# Fitting a nanobody to an arthropod NTF2-related export protein

A protein surface that mixes polar and greasy side chains asks two things of a binder at once. Its hydrophobic patches need close-fitting cover, while its amides and charged groups need new partners if they are to give up their water. The site on this arthropod NTF2-related export protein is such a mixture, spread over helices, loops and strands. All the structures here were predicted, and every change in binding comes from a computer model's assessment of them, with nothing measured.

The target sequence: MSLNPQYEEIGKGFVQQYYAIFDDPVNRENVVHFYSATDSFMTFEGRQIQGAPKILEKVQSLSFQKISIVITTVDSQPTFDGGVLISVLGRLKCDDDPPHSFSQIFLLKPNGGSFLVAHDIFRLNIHNSA

The starting nanobody: QVQLQESGGGLVQPGGSLRLSCAASGRTDNTYASSWFRQAPGKEREFVAVAIRRGGRTFYADSVQGRFTVSRDDAKNTVYLQMNSLKPEDTAVYYCAIFIARDDGGFHLYWGQGTQVTVSA

Computed backbone of the complex, before any changes:
Amino acid sequence: MSLNPQYEEIGKGFVQQYYAIFDDPVNRENVVHFYSATDSFMTFEGRQIQGAPKILEKVQSLSFQKISIVITTVDSQPTFDGGVLISVLGRLKCDDDPPHSFSQIFLLKPNGGSFLVAHDIFRLNIHNSA
Amino acid sequence: QVQLQESGGGLVQPGGSLRLSCAASGRTDNTYASSWFRQAPGKEREFVAVAIRRGGRTFYADSVQGRFTVSRDDAKNTVYLQMNSLKPEDTAVYYCAIFIARDDGGFHLYWGQGTQVTVSA
């Protein structure tokens, strides 16, 4: 077993950095660099997307100019391969829309002394959001 | 490989000011955000401030809003934390952190070694 004892700090650091970049429309597309072309899966509101190029297309398709994100809870767990499983609960407000609760799961996979986002599941906490 | 070196910590009286620096060495051209965290004895590391590389946007924890200012000097690969109106509850080890993208996908997370800030009469 190779549990990373720094999983809590890694989880908090990653979440803050990810949303700080995503929240800034000038830098939003730069979140793509957390992902891999071959080993990253994103499920966005039920749609499965594989690989950094397709994830970038999804991020580019978002039309809002301003976002305000408040993270309310971050839970982190170490994985047996040295990664970090992260559960995020928060609220987001896009442009002048009402705020919505959301949930997001990240799995950070170790990659040669670094990490990549191997799994990413995003869901607005809205029933009947199909 | 990137190394981060914090400096500027020390002992200061309540109401005083300090300026922390975090100098990065190595390849930093893919840095997207630079952050400050702090950890008081017996407590979890907590977010303090972040500077986004493009656009100059900054974000702060509620506990420091209006008293702390984060800024970047990209020419020197350095991020700063100006801390004003310091309180005893600001006593902590302050860490900088940066995320640097890999060319082949993924990212490095780098932490500095920390600098001690002590606020006491």
């Amino acid at each position: 077993m190779s549990l990373n004892p720094q999983y809590e700090e890694i989880g908090k650091g990653f979440v803050q950095q990810y949303y700080a970049i995503f929240d800034d429309p000038v830098n939003r597309e730069n979140v793509v660099h957390f992902y891999s072309a071959t080993d990253s899966f994103m499920t966005f509101e039920g749609r499965q997307i594989q690989g950094a190029p397709k994830i970038l297309e999804k991020v580019q398709s978002l039309s809002f100019q301003k976002i305000s994100i408040v993270i309310t809870t971050v839970d982190s767990q170490p994985t047996f391969d040295g990664g970090v499983l992260i559960s995020v609960l928060g609220r987001l407000k896009c442009d002048d829309d009402p705020p919505h609760s959301f949930s997001q799961i990240f799995l950070l996979k170790p990659n040669g002394g670094s990490f990549l986002v191997a799994h990413d599941i995003f869901r607005l906490n809205i029933h009947n959001s199909a | 490989q990137v190394q981060l070196q914090e400096s500027g910590g020390g002992l200061v009286q309540p109401g005083g000011s300090l300026r922390l620096s975090c100098a990065a060495s190595g390849r930093t051209d893919n840095t997207y955000a630079s952050s400050w965290f702090r950890q008081a004895p017996g407590k979890e590391r907590e977010f303090v401030a972040v500077a986004i590389r493009r656009g100059g946007r900054t974000f702060y924890a509620d506990s420091v809003q209006g008293r702390f200012t984060v800024s970047r000097d990209d020419a020197k690969n350095t991020v700063y934390l100006q801390m004003n109106s310091l309180k005893p509850e600001d006593t902590a080890v302050y860490y900088c952190a940066i995320f640097i993208a890999r060319d082949d996908g993924g990212f490095h997370l780098y932490w500095g070694q920390g600098t001690q800030v002590t606020v006491s009469a």

Residues are numbered sequentially along each chain, without an antibody numbering scheme. Every mutation was made in the nanobody, and each round was built on and compared with the best design so far.

## CDR1 and CDR3, from helix to strand

Round 1 tested A33Y in CDR1, where the alanine only grazed the target's Q17. The variant was predicted to bind much worse. The model could not place it confidently on the target, so there were no new contacts to read. A tyrosine may simply be too large for the space beside that helix.

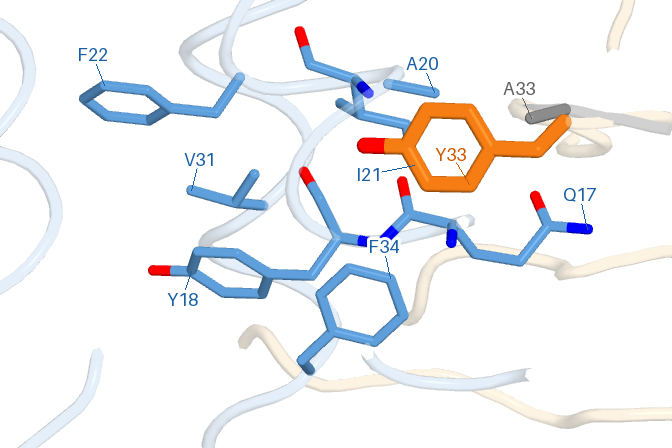
A33Y laid onto the earlier design's pose near the target's Q17, A20 and I21, with the old side chain in gray, the new one in orange and target residues in blue. These views use one predicted model apiece and draw its polar contacts as dashes; a bond that most other predictions lack is treated as absent in the text.

Round 2 brought F107H to CDR3. The phenylalanine lay against the target's F14, F34, L108 and F115, and its backbone was hydrogen-bonded to that of F115. Histidine was predicted to be strongly deleterious, and no reliable pose emerged. Its smaller, polar ring is probably a poor match for such oily neighbours.

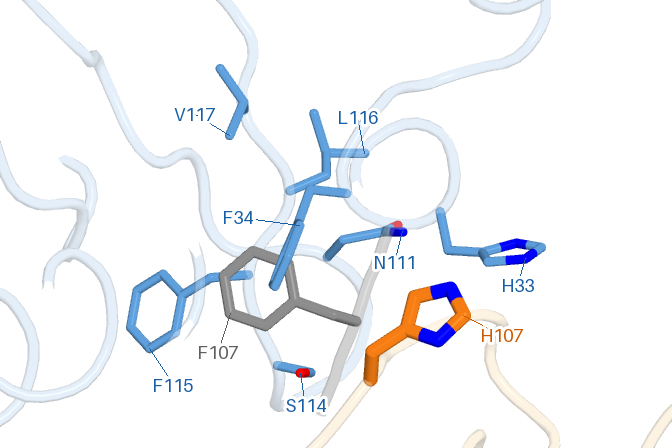
F107H with the target's H33, F34, F115 and nearby residues.

In round 3, F107M put methionine in place of the same ring among the target's aromatic residues. This too was a far poorer predicted binder, with an uncertain binding mode. Methionine is hydrophobic but flexible, which suggests that the position needs a particular shape as well as greasiness.

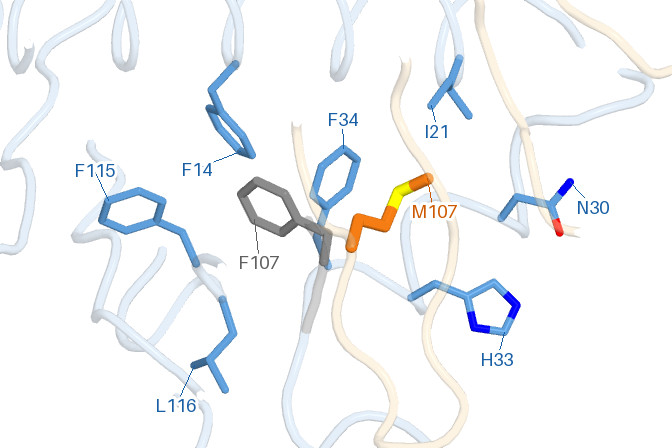
F107M with the target's F14, F34 and F115 among the residues drawn.

Round 4 tried R102Y, at a CDR3 arginine that just brushed the target's N111, G112 and S114. Predicted binding fell sharply. Without a trustworthy pose, and with so little contact to lose, the cause remained unclear. The starting nanobody was still the best design so far.

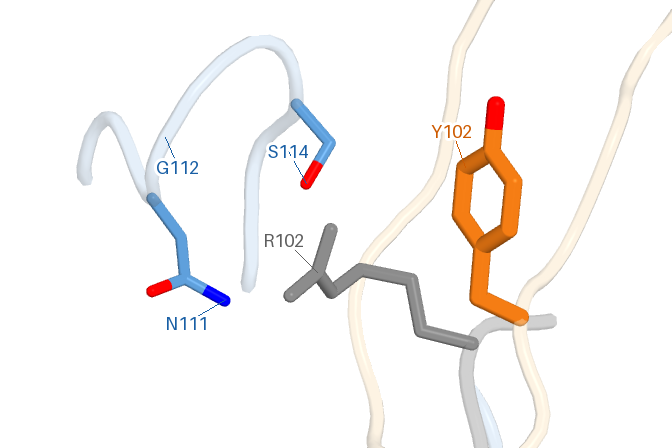
R102Y beside the target's N111, G112 and S114.

## CDR2 and the surface around the target's A20

Round 5 combined I52L/R102I. In CDR2, I52 rested on the target's N27, while R102 had only the glancing contacts just described. The pair was predicted to bind much better, and both mutations were carried forward.

L52 kept the contact with N27 and added the target's A20 and I21, whereas I102 merely skimmed S114. Leucine branches farther from the backbone than isoleucine, which may have let it cover that hydrophobic patch. Neither mutation was tested alone, however, so the gain belongs to the pair.

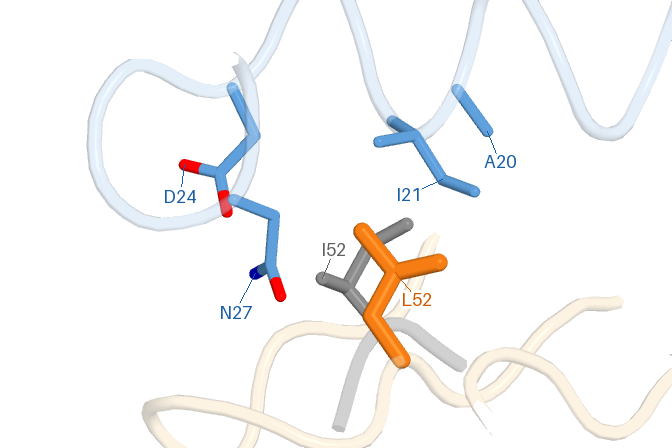
I52L with the target's A20, I21, D24 and N27.

Round 6 introduced V50F in CDR2, where the valine sat at the edge of contact with the target's Q16, Q17 and A20. The mutation was predicted to be highly deleterious. F50 pressed against Q17 and A20, and the nanobody's F59 also reached A20, but the hydrogen bond from the nanobody's S35 to Q17 disappeared. The extra bulk may have bought its packing by disturbing a useful polar pairing.

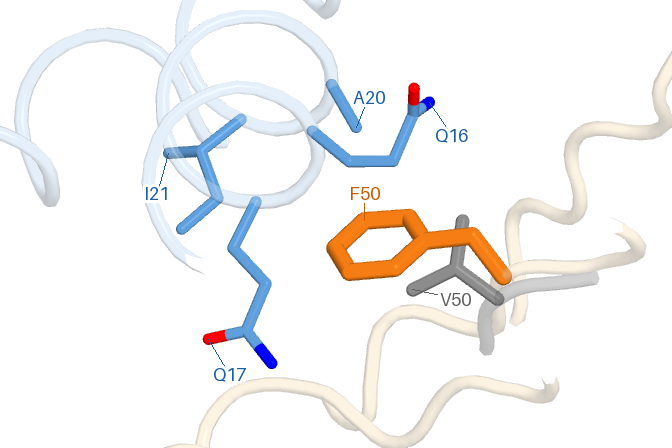
V50F with the target's Q16, Q17, A20 and I21.

## The CDR3 backbone beside the target's H33 and F115

Round 7 tested F107V, again replacing the ring that met the target's F14, F34, L108 and F115. The variant was predicted to bind far worse. Valine preserved the backbone bond to F115 and lay against the target's H33 and F34, but lost the packing on F14, L108 and F115. Elsewhere, the nanobody's R54 bonded to the backbone of the target's V26, and its H108 met the target's G113. These additions apparently could not make up for a side chain too short to fill the hydrophobic cluster.

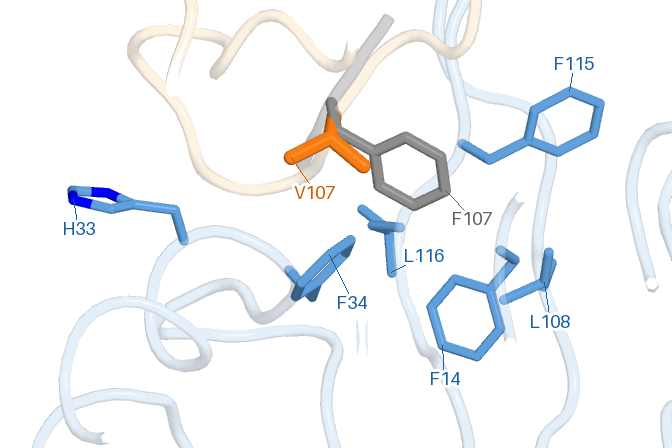
F107V with the target's F14, H33, F34, L108, F115 and L116.

Round 8 paired V50K/G106I. V50 lightly touched the target's Q16, Q17 and A20, and G106 made a backbone-to-backbone hydrogen bond with the target's H33. The result was a much poorer predicted binder.

K50 lay along Q16 and A20 and hydrogen-bonded to Q17, while I106 touched the target's N111 and no longer bonded to H33. The nanobody's F107 and H108 gained contacts with the target's L116 and S114, respectively. But its S35 lost the bond to Q17, L52 left the target's I21, and A101 left H33. Lysine may have crowded Q17, as phenylalanine seemed to, or the loop may have needed glycine's flexibility. The round could not separate these explanations.

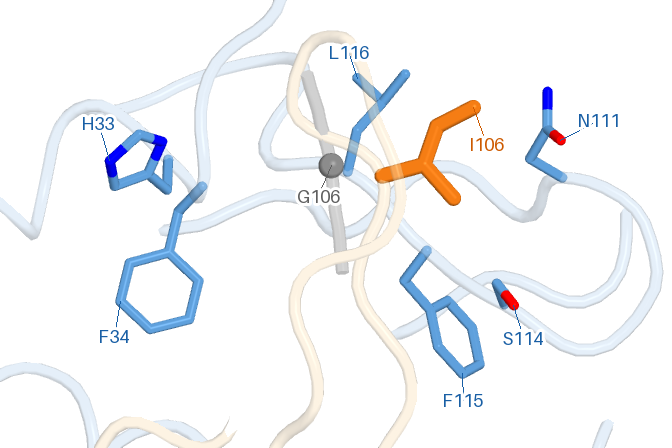
G106I with the target's H33, F34, N111 and F115 among the residues drawn.

## Around the target's N27 and Q17

Round 9 made R54Y in CDR2, where the arginine engaged the target's N27 through a backbone hydrogen bond. This mutation was predicted to be beneficial and joined I52L/R102I in the best design so far.

Y54 retained the bond and also lay against the target's N27 and N30. A flat ring can rest on asparagine amides and is less mobile than arginine, which could explain the gain. Contacts shifted elsewhere too. The nanobody's A33 settled on the target's Q17, its F99 traded packing on Q17 for a backbone hydrogen bond, and its F107 reached the target's L116.

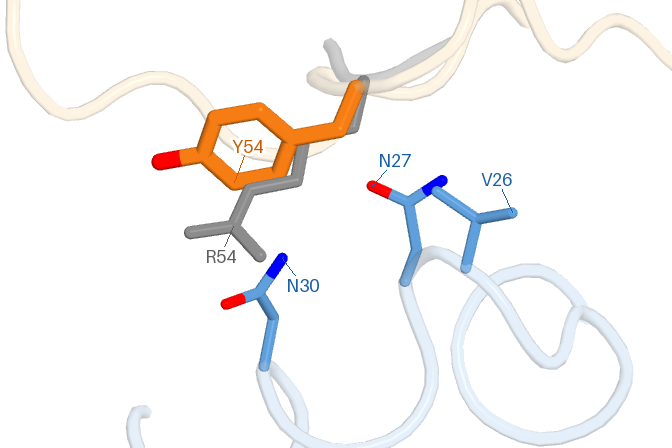
R54Y with the target's V26, N27 and N30.

Round 10 tested F99I in CDR3. Besides its backbone bond to Q17, the phenylalanine was then touching the target's I21 and F34. Isoleucine was predicted to bind better, and it was kept as well.

I99 sat against Q17 and F34, without the backbone bond. In CDR1, A33 gained contact with the target's I21 and S35 packed against Q17, although F107 lost its contact with L116. A more compact hydrophobic side chain may have allowed CDR1 to settle closer to the helix.

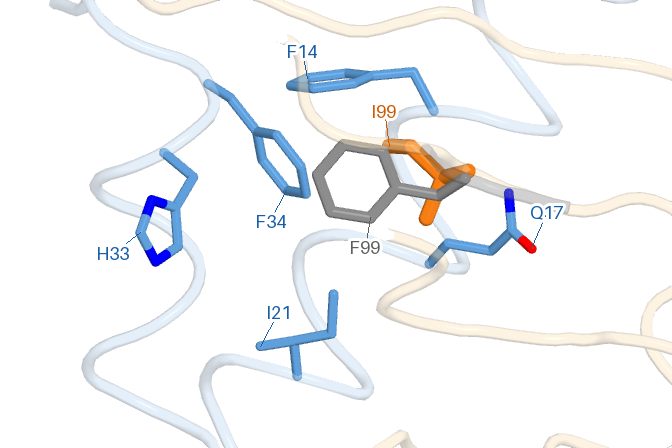
F99I with the target's F14, Q17, I21, H33 and F34.

## CDR3 and the target's phenylalanines

Round 11 tried F107Y, adding a hydroxyl to the ring that contacted the target's F14, F34, L108 and F115. Predicted binding was far worse, and the model found no dependable pose. The hydroxyl may have lacked room, or a hydrogen-bonding partner, among those nonpolar side chains.

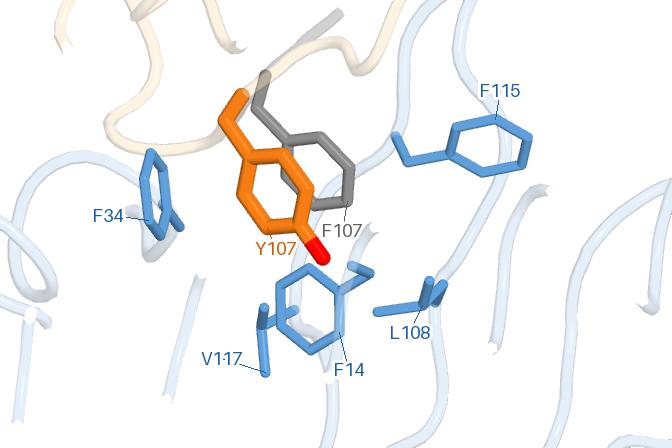
F107Y laid onto the earlier design's pose, with the target's F14, F34, L108, F115 and V117.

Round 12 joined I99Y/F107L. I99 had rested on the target's Q17 and F34, and F107 on its usual hydrophobic cluster. Together the mutations were predicted to be severely deleterious, leaving no convincing complex to inspect. Tyrosine brought bulk back to position 99 and leucine removed the ring at 107, so either or both could have been responsible.

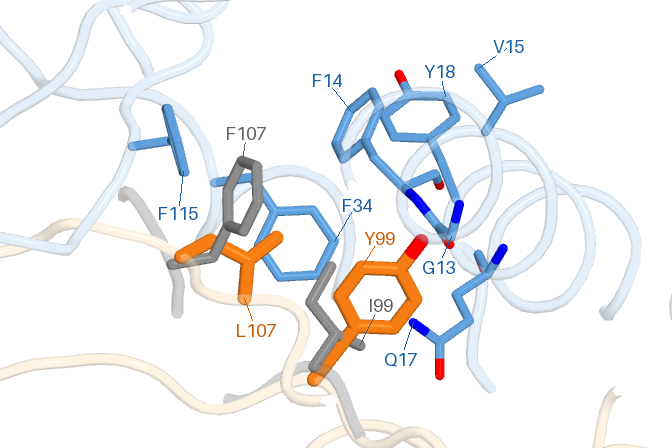
I99Y/F107L laid onto the earlier design's pose, with target residues including F14, Q17, F34 and F115.

## The CDR2 turn and the CDR1 face

Round 13 tested G55Y, at a CDR2 glycine that scarcely reached the target's V26. The variant was predicted to bind worse. Y55 did pack against V26, but the nanobody's framework residue R45 lost a backbone hydrogen bond with the target's K12. Replacing glycine may have strained the turn or tilted the nanobody, though the contacts did not establish a cause.

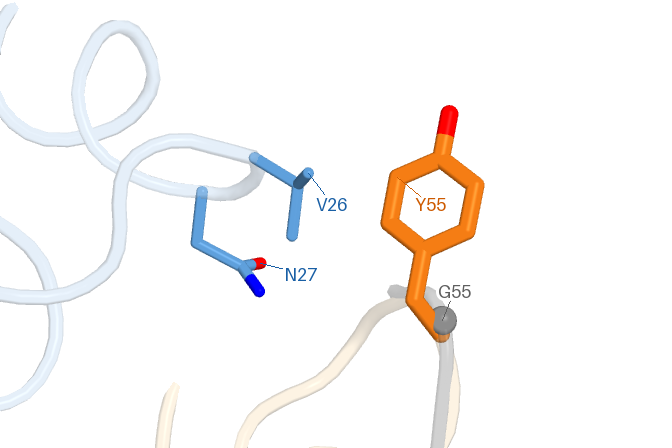
G55Y with the target's V26 and N27.

In round 14, Y32L replaced a CDR1 tyrosine that lay against the target's N30 and H33 and hydrogen-bonded to H33. The mutation was predicted to be neutral and was not kept. Leucine gave up the bond but maintained both packing contacts and added the target's F34. The new contact may have offset the loss, or the bond may have been worth little.

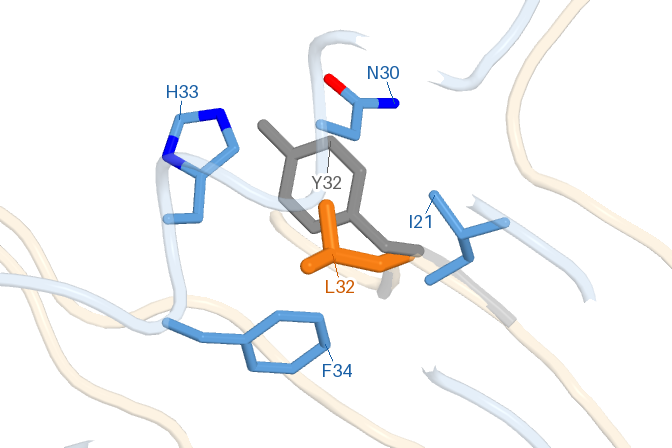
Y32L with the target's I21, N30, H33 and F34.

Round 15 made S35T, at the CDR1 serine that both packed on and hydrogen-bonded to the target's Q17. Predicted binding was about the same, so serine stayed. Threonine made the same contacts, consistent with the hydroxyl doing the work and the added methyl being tolerated.

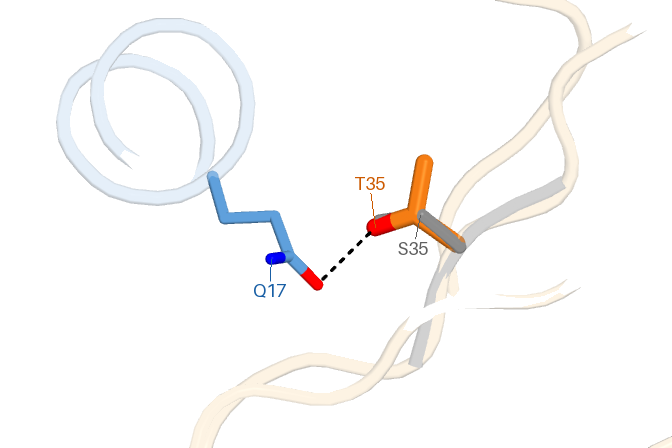
S35T with the target's Q17.

## The assembled interface

The best design overall was the one from round 10, carrying I52L/R54Y/F99I/R102I. It had a confidently modelled interface and was predicted to bind much better than the starting nanobody.

Its sequence: QVQLQESGGGLVQPGGSLRLSCAASGRTDNTYASSWFRQAPGKEREFVAVALRYGGRTFYADSVQGRFTVSRDDAKNTVYLQMNSLKPEDTAVYYCAIIIAIDDGGFHLYWGQGTQVTVSA

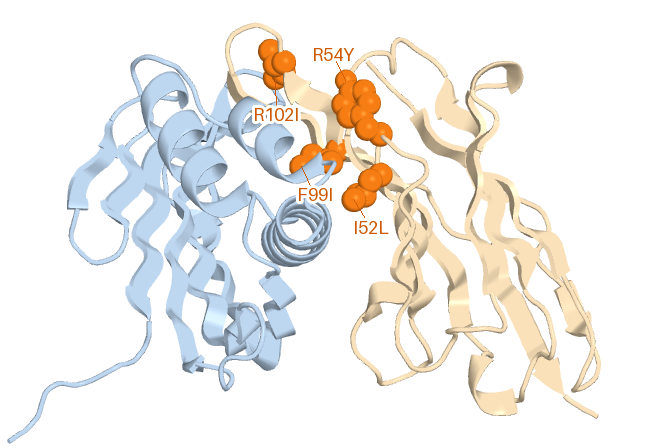
The final complex, with the target in pale blue, the nanobody in pale orange and the side chains that differ from the start as orange spheres.

## What this target wants from a binder

The predictions most clearly favor phenylalanine at nanobody position 107, set among the target's F14, F34, L108 and F115. They also favor a compact hydrophobe such as isoleucine at 99, against the target's Q17 and F34, and tyrosine at 54, over its N27 and N30. Leucine at 52, covering the target's A20 and I21, is favored in combination with isoleucine at 102.

Near the target's Q17, the modelled interface suits small residues: alanine at 33, valine at 50, and serine or threonine at 35 to supply a hydrogen bond. Position 32 accepts tyrosine or leucine. The nanobody's E44 and R57 form salt bridges with the target's K12 and D24, and its F37, F47 and W111 lie along the target's helix around G13 and Q16, though none of these was varied.

The predictions argue against any of the tested replacements for F107, against bulky rings at 33, 50 and 55, and against tyrosine at 102. Glycine is the cautious choice at 106, where the backbone pairs with the target's H33. Extra packing is not enough by itself: the favored designs added it while preserving the hydrogen bond from S35 and the seating of F107.